# Side-chain replacements in a nanobody directed at an acyl carrier protein

The target is an acyl carrier protein from Actinomycetes, a member of a family that carries growing acyl chains between biosynthetic enzymes. The binder is a nanobody (VHH) of 124 residues.

Target sequence: MSESTTNTDPTAVREWITDQVARYVERDAADIDPDVDLVTYGMDSLRALTLSATIEDEFGLEVDESLAWDHRTVNAITQVLLAELARV

Starting nanobody: DVQLVESGGGLVHPGGSLRLSCAASGRTFSVKVMGWFRQAPGKDREFVAAILVKFGVTYYADSVQGRFTISRDNDKNSVYLQMNSLKPEDTAVYYCAAKPGYKKVLRPEEYDYWGRGTQVTVSS

Backbone model:
């Protein structure tokens, strides 16, 4: 059975997620460090739910409403999303 | 309503290289993922590589990681598979495929559009 694979450049998806976060926390996207806990920028559980719904709409996924809240950073959210696309 | 045409297959010695091309035409605005699958005689069709058309994110089967590279040409609705360090076990018919959604990138049954395939033979 073929083994799943890894992505090689998540940059465009990470930037897209950063742009959504920036809108929700009212910051410039350039000021959001993808490895910093989003609570630092004012993310709360309601905004995290909204972000998860936005991701679901773009990618056609049924994501756990806690996706953005549980994964804390833009980079972690990005990696979970890209792994979900490859799930069999 | 989406047509895919592969080219670039052929016969090559082990360690050699080939570059496959896939041109998409028709209602290509709906295509979210393009990829490559292969089928060797007596085996099931298996995933090789895929690319998210909008985002450029790529996925590879473990058996080809580091040897094969998928890429895209945004302006021409084309994807490419550069195959290096070819081995006899890479011998197969290679199919280009496309799907309108992002889910389950590795699953051939999720791909709606398929090319006719191009033969790649790696032999001494």
């Amino acid at each position: 059975m073929s083994e799943s694979t890894t992505n090689t450049d998540p940059t465009a998806v990470r930037e897209w997620i950063t742009d959504q976060v920036a809108r929700y926390v009212e910051r410039d996207a350039a000021d959001i460090d993808p490895d910093v806990d989003l609570v630092t920028y004012g993310m709360d559980s309601l905004r995290a739910l909204t972000l998860s719904a936005t991701i679901e709409d773009e990618f056609g996924l049924e994501v756990d409403e806690s996706l953005a809240w549980d994964h804390r950073t833009v980079n972690a959210i990005t990696q979970v999303l890209l792994a979900e696309l490859a799930r069999v | 309503d989406v047509q895919l045409v592969e080219s670039g297959g052929g016969l090559v010695h082990p360690g050699g290289s080939l570059r496959l091309s896939c041109a998409a035409s028709g209602r290509t605005f709906s295509v979210k993922v393009m990829g490559w699958f292969r089928q060797a005689p007596g085996k099931d069709r298996e995933f090789v590589a895929a690319i998210l058309v909008k985002f450029g994110v790529t996925y590879y089967a473990d058996s080809v990681q580091g040897r094969f590279t998928i890429s895209r040409d945004n302006d021409k609705n084309s994807v490419y598979l550069q195959m290096n360090s070819l081995k006899p076990e890479d011998t197969a018919v290679y199919y280009c495929a496309a799907k309108p959604g992002y889910k389950k990138v590795l699953r051939p049954e999720e791909y709606d559009y398929w090319g006719r395939g191009t033969q790649v033979t790696v032999s001494s």

The site comprises target residues A12, V13, W16, E58, F59, L82, L85 and A86 in helices, and T8, D9, P10, G60, L61 and V88 in loops. It is largely nonpolar, with acidic groups at D9 and E58, and the nanobody approaches it mainly through CDR2 and CDR3. Both chains are numbered sequentially, without an antibody numbering scheme.

All structures and binding effects described here, however plausible, are computed predictions and have not been measured. Each variant is built on the best design so far and compared with it, and every replacement is in the nanobody.

1. With K103P and K104G in CDR3, the modelled interface improves. Proline packs against target L61 as the lysine did, and glycine retains the backbone hydrogen bond with target L85, so these contacts do not explain the gain. Proline may steady the loop, glycine may ease its turn, or the nonpolar surface may favor the loss of charge. Both replacements are carried forward.

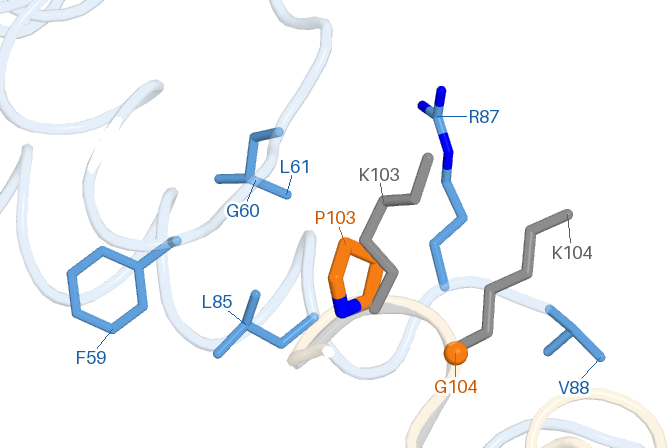
K103P and K104G near target L61 and L85, with old side chains in gray, new ones in orange and target residues in blue. Each close-up shows one of several predicted models, with close polar atoms joined by dashes; some don't hold up in repeat predictions, and the text doesn't count them.

2. T58E in CDR2 and P103W in CDR3 make predicted affinity fall sharply. Before the change, binder T58 hydrogen-bonds to the backbone of target N7 and P103 rests on target L61; afterwards the nanobody has no reliable placement. Glutamate brings charge near an acidic stretch of the target, and tryptophan substitutes bulk for proline's constraint. Either could be responsible.

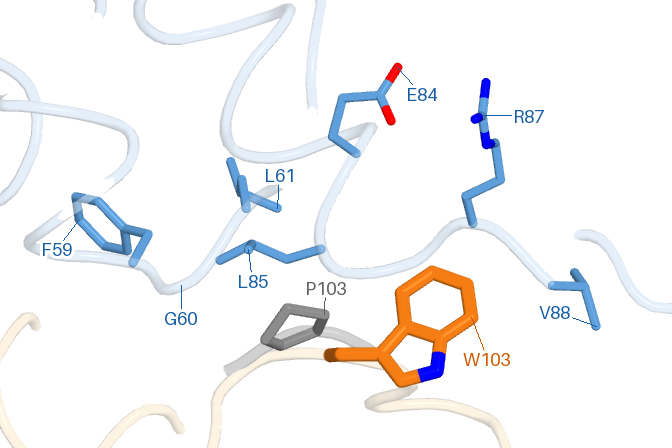
P103W near target G60 and L61, with the variant laid onto the earlier design's pose.

3. The variant bearing F55Y and V57I, both in CDR2, ranks far lower. Binder F55 ordinarily lies against target A12, V13, W16 and F59, with V57 against target L82. The variant adds only a hydroxyl and a methylene group, yet its binding mode is uncertain, and the cost cannot be assigned to either addition from this pair alone.

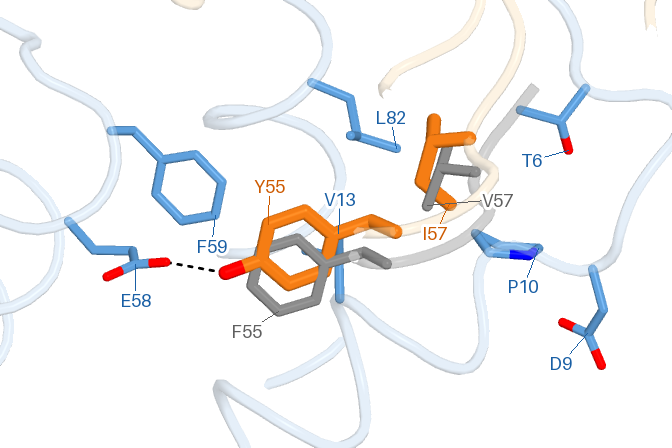
F55Y and V57I with target V13, E58, F59 and L82.

4. When L52I in CDR2 accompanies L106I in CDR3, the modelled interface deteriorates markedly. Binder L52 grazes target L82 and L85, whereas isoleucine grazes only L85. Residue 106 shifts from target A86 to V88, and binder Y102 loses its packing on L85. Branching closer to the backbone may unsettle the fit around this helix, even with size and hydrophobicity unchanged.

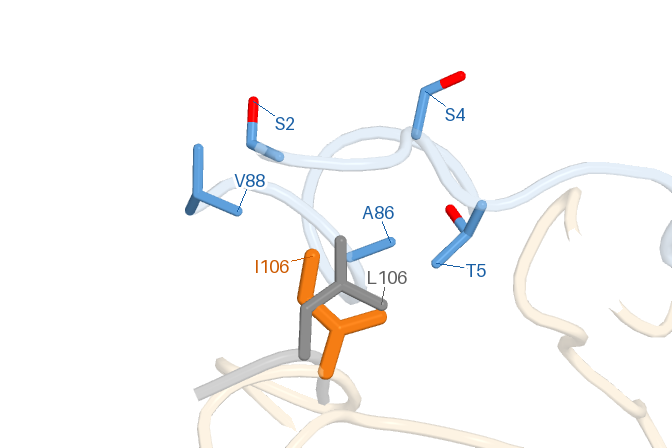
L106I near target A86 and V88.

5. G104D with L106F, both in CDR3, is expected to give a much weaker binder. The model no longer settles on a complex that would show the backbone bond from residue 104 to target L85, or the packing of residue 106 on target A86. Since lysine also supports that bond, a side chain at 104 is not itself prohibitive. The negative charge or the broad ring at 106 may be the obstacle.

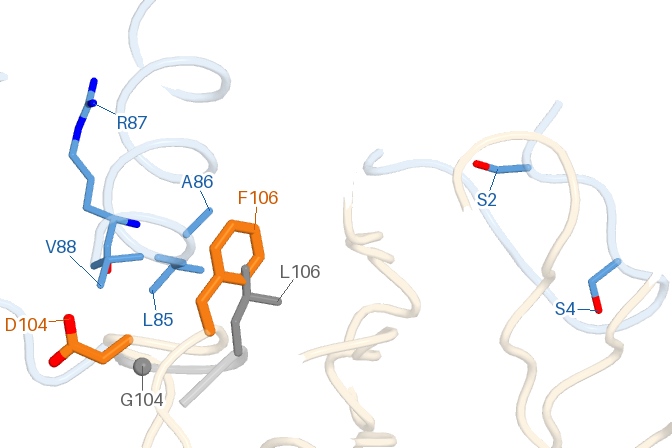
G104D and L106F near target L85, A86 and V88.

6. Predicted affinity falls steeply with V57S and L106Y. Serine exchanges valine's packing on target L82 for a hydrogen bond to the backbone of target D9. Tyrosine keeps the A86 contact, reaches target E3 and S4 and bonds to the S4 backbone, while binder P103 gains target V88. Contacts with the probably mobile N-terminal segment may be poor compensation for nonpolar packing on a helix.

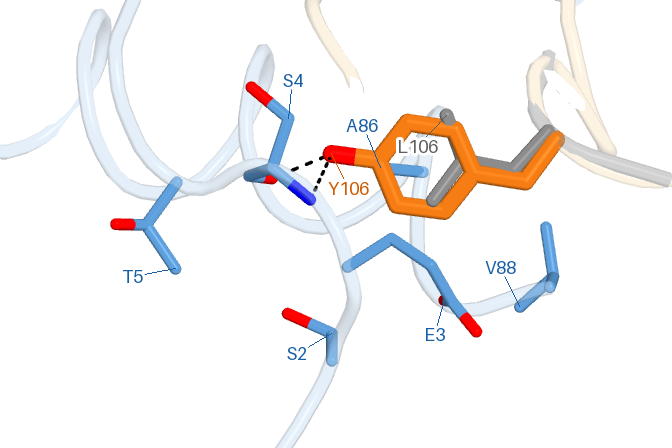
L106Y with target E3, S4 and A86.

7. Combining F55Y with E110K in CDR3 yields a variant that ranks higher. Tyrosine preserves the packing on target A12, V13, W16 and F59 and adds a hydrogen bond to target E58. Binder P103 gains target G60, and binder R107 leaves target V88. Residue 110 makes no lasting contact before or after, although a positive charge could suit this acidic protein at a distance. The new bond is a plausible contributor, but its effect is not isolated. Both replacements are kept, and their result casts suspicion on V57I in variant 3.

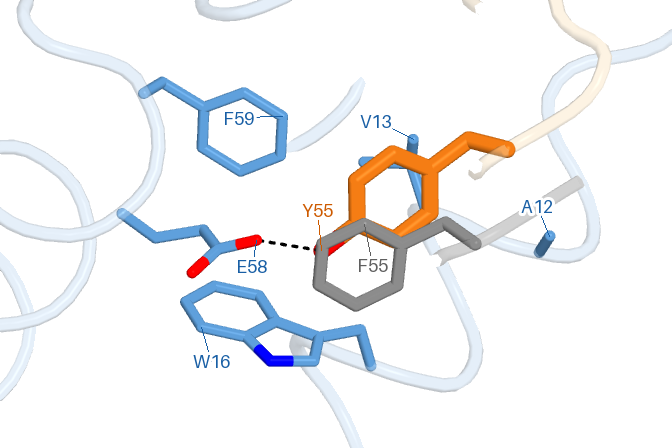
F55Y among target A12, V13, W16, E58 and F59.

8. I51L in CDR2 and Y102R in CDR3 cause the modelled interface to deteriorate severely. Binder I51 has no persistent target contact, whereas Y102 packs against target F59 and L85. No dependable complex emerges for the variant. A charged arginine seems ill suited to those nonpolar partners, though leucine at 51 could also disturb the support for CDR2.

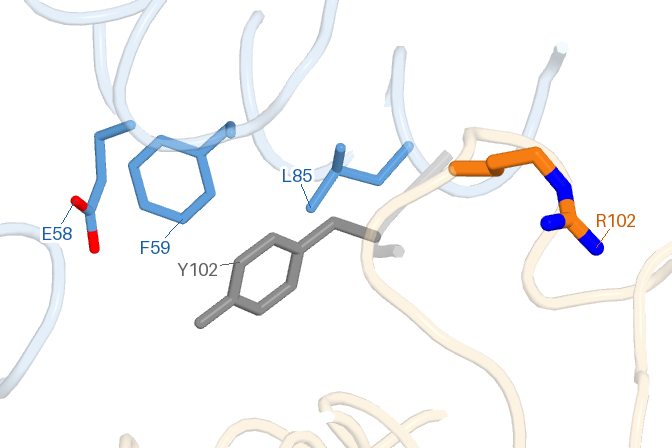
Y102R near target F59 and L85, with the variant superimposed on the earlier design's pose.

9. A variant with G56D in CDR2 and P103H is expected to be a far weaker binder. Binder G56 only brushes target T8, and P103 lies on target G60 and L61; with the new residues, the position of the nanobody is unresolved. Losing glycine's freedom and proline's rigidity may alter both loops. As in variant 2, an aromatic ring at 103 accompanies a large loss without being tested alone.

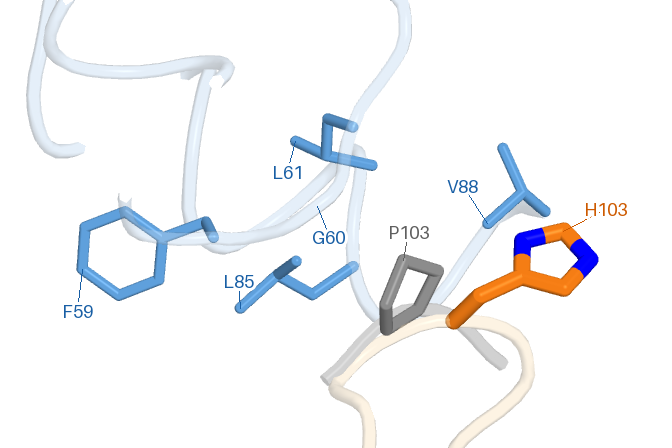
P103H near target G60 and L61, with the variant placed in the earlier design's pose.

10. Y55Q together with L106F ranks much lower. Glutamine could in principle bond to target E58, but it lacks the ring that covers target A12, V13, W16 and F59. The docking is too uncertain to show new contacts. Because L106F also appears in variant 5, the replacement of the leucine on target A86 remains an equally possible cause.

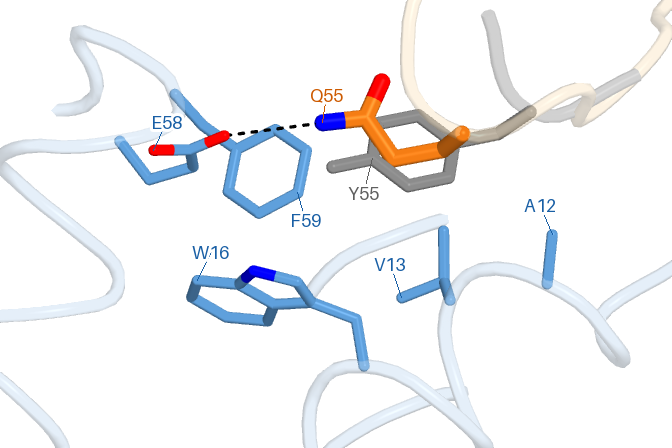
Y55Q with target V13, W16, E58 and F59.

11. With Y55F and Y102R, predicted affinity again falls substantially, and no trustworthy arrangement is found. Phenylalanine cannot make the hydrogen bond to target E58, but it packs well at 55 in earlier designs. The likelier cause is therefore arginine at 102, shared with variant 8, which removes the ring from target F59 and L85.

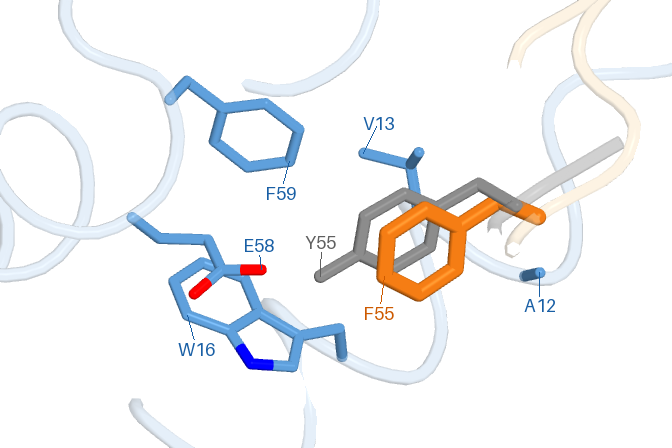
Y55F near target W16, E58 and F59, with the variant overlaid on the earlier design's pose.

12. Y55W and T58Y leave the modelled interface about as good as before. Tryptophan covers the same nonpolar patch and packs on target E58 in place of hydrogen-bonding to it. Binder residue 58, previously in slight contact with target T8, now forms a backbone-to-backbone bond with it. The site apparently accommodates a larger ring at 55, although the two effects may offset each other. Neither replacement is adopted.

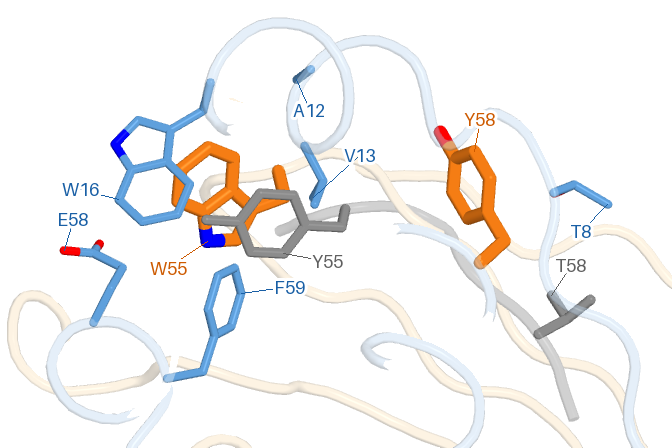
Y55W and T58Y with target T8, W16, E58 and F59.

13. The modelled interface deteriorates greatly under Y55L and Y59L. Binder Y59, in CDR2, normally packs on target L82 and A86 and hydrogen-bonds to the L82 backbone, while Y55 engages the patch around target W16 and bonds to target E58. Leucine offers neither a flat ring nor a hydroxyl, and the variant cannot be placed with confidence. Hydrophobicity alone seems insufficient at one or both positions.

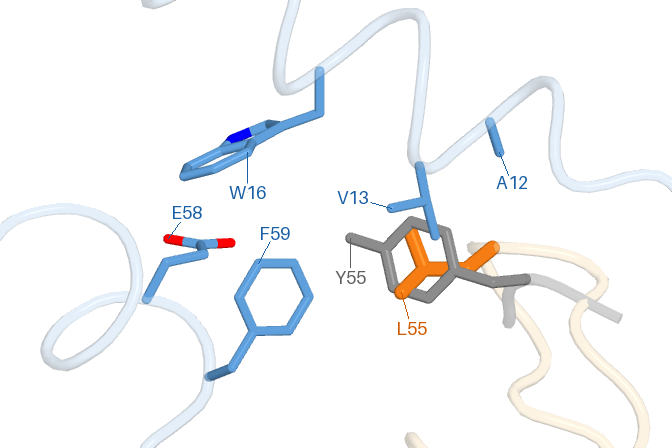
Y55L among target A12, V13, W16, E58 and F59.

14. G56M in CDR2, paired with V105N in CDR3, ranks far below the best design so far. Binder V105 both packs on target L85 and shares a backbone hydrogen bond with it, whereas G56 merely skims target T8. The variant has no well-defined binding geometry. Asparagine may be too polar for the leucine surface, or methionine may strain or crowd CDR2.

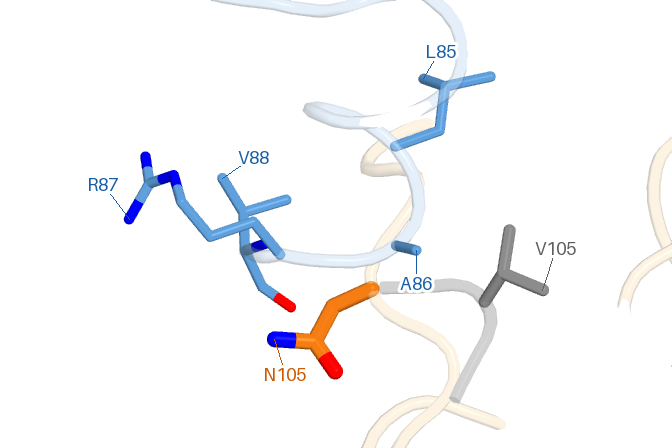
V105N near target L85 and A86, with the variant set onto the earlier design's pose.

15. G56D with Y102F is expected to be a weaker binder. Phenylalanine retains tyrosine's packing on target F59 and L85, while aspartate loses glycine's marginal contact with target T8. The decline is milder than with the Y102R variants, consistent with a preference for a ring at 102. These contacts do not reveal whether the aspartate or the missing hydroxyl accounts for it.

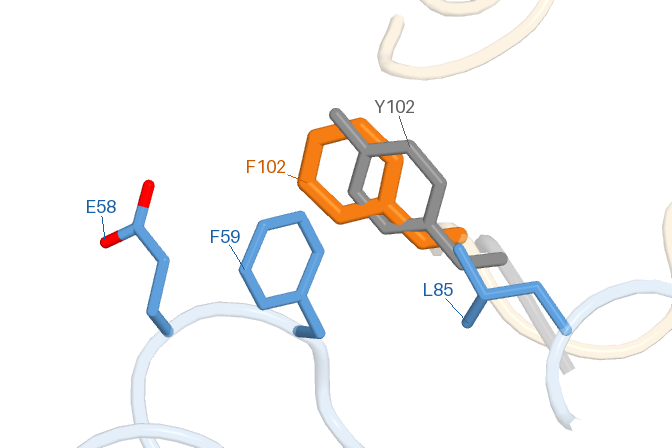
Y102F with target E58, F59 and L85.

16. Predicted affinity falls a long way with T58N and L106Y. Where binder T58 only grazes target T8, asparagine bonds to the backbone of target N7 and, through its own backbone, to T8. Tyrosine still packs on target A86. The contacts thus leave the loss unexplained, although its recurrence with L106Y, also present in variant 6, suggests that a ring fits poorly there.

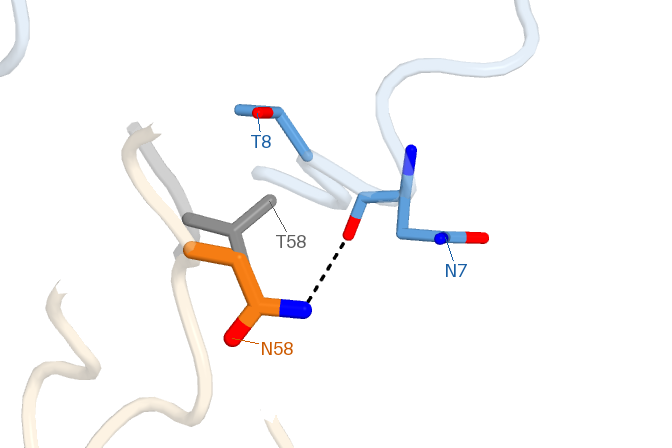
T58N beside target N7 and T8.

The best design overall is variant 7, which carries F55Y, K103P, K104G and E110K. It ranks far higher than the starting nanobody, and its interface is predicted with confidence.

Final nanobody: DVQLVESGGGLVHPGGSLRLSCAASGRTFSVKVMGWFRQAPGKDREFVAAILVKYGVTYYADSVQGRFTISRDNDKNSVYLQMNSLKPEDTAVYYCAAKPGYPGVLRPEKYDYWGRGTQVTVSS

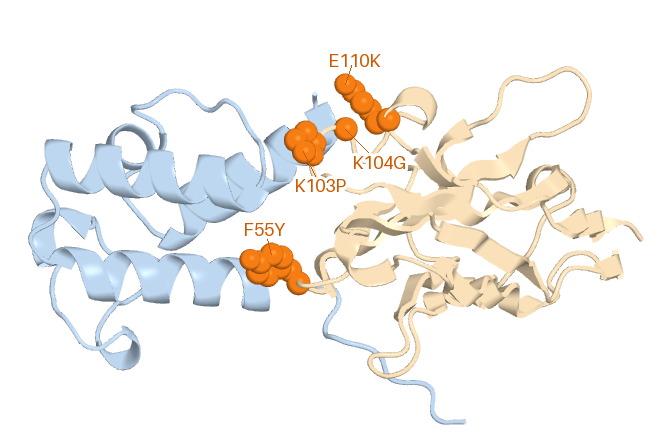
The final complex, with the target in pale blue, the binder in pale orange and side chains that differ from the start as orange spheres.

For this target, the predictions favor a nonpolar core with a few well-placed polar bonds. In CDR2, they favor an aromatic residue at 55 against target A12, V13, W16 and F59: tyrosine also bonds to target E58, and tryptophan appears tolerated. Binder K54 forms a salt bridge with the same glutamate, though it is never varied. Valine at 57 and tyrosine at 59 cover target L82, the tyrosine also reaching A86 and bonding to the L82 backbone.

In CDR3, the favored pattern is tyrosine at 102 on target F59 and L85, proline at 103 on target G60 and L61, glycine at 104 and valine at 105 with backbone bonds to target L85, and leucine at 106 on target A86. Lysine at 110 belongs to the best design without a steady contact of its own.

The predictions discourage arginine at 102, aromatic rings at 103 or 106, isoleucine at 106, nonaromatic residues at 55 or 59, asparagine at 105, and departures from glycine at 56 or valine at 57. Because every replacement is made in a pair, these cautions remain inferences. Extra hydrogen bonds to the target's N-terminal segment accompany no predicted improvement, so the models favor preserving the packing on its helices first.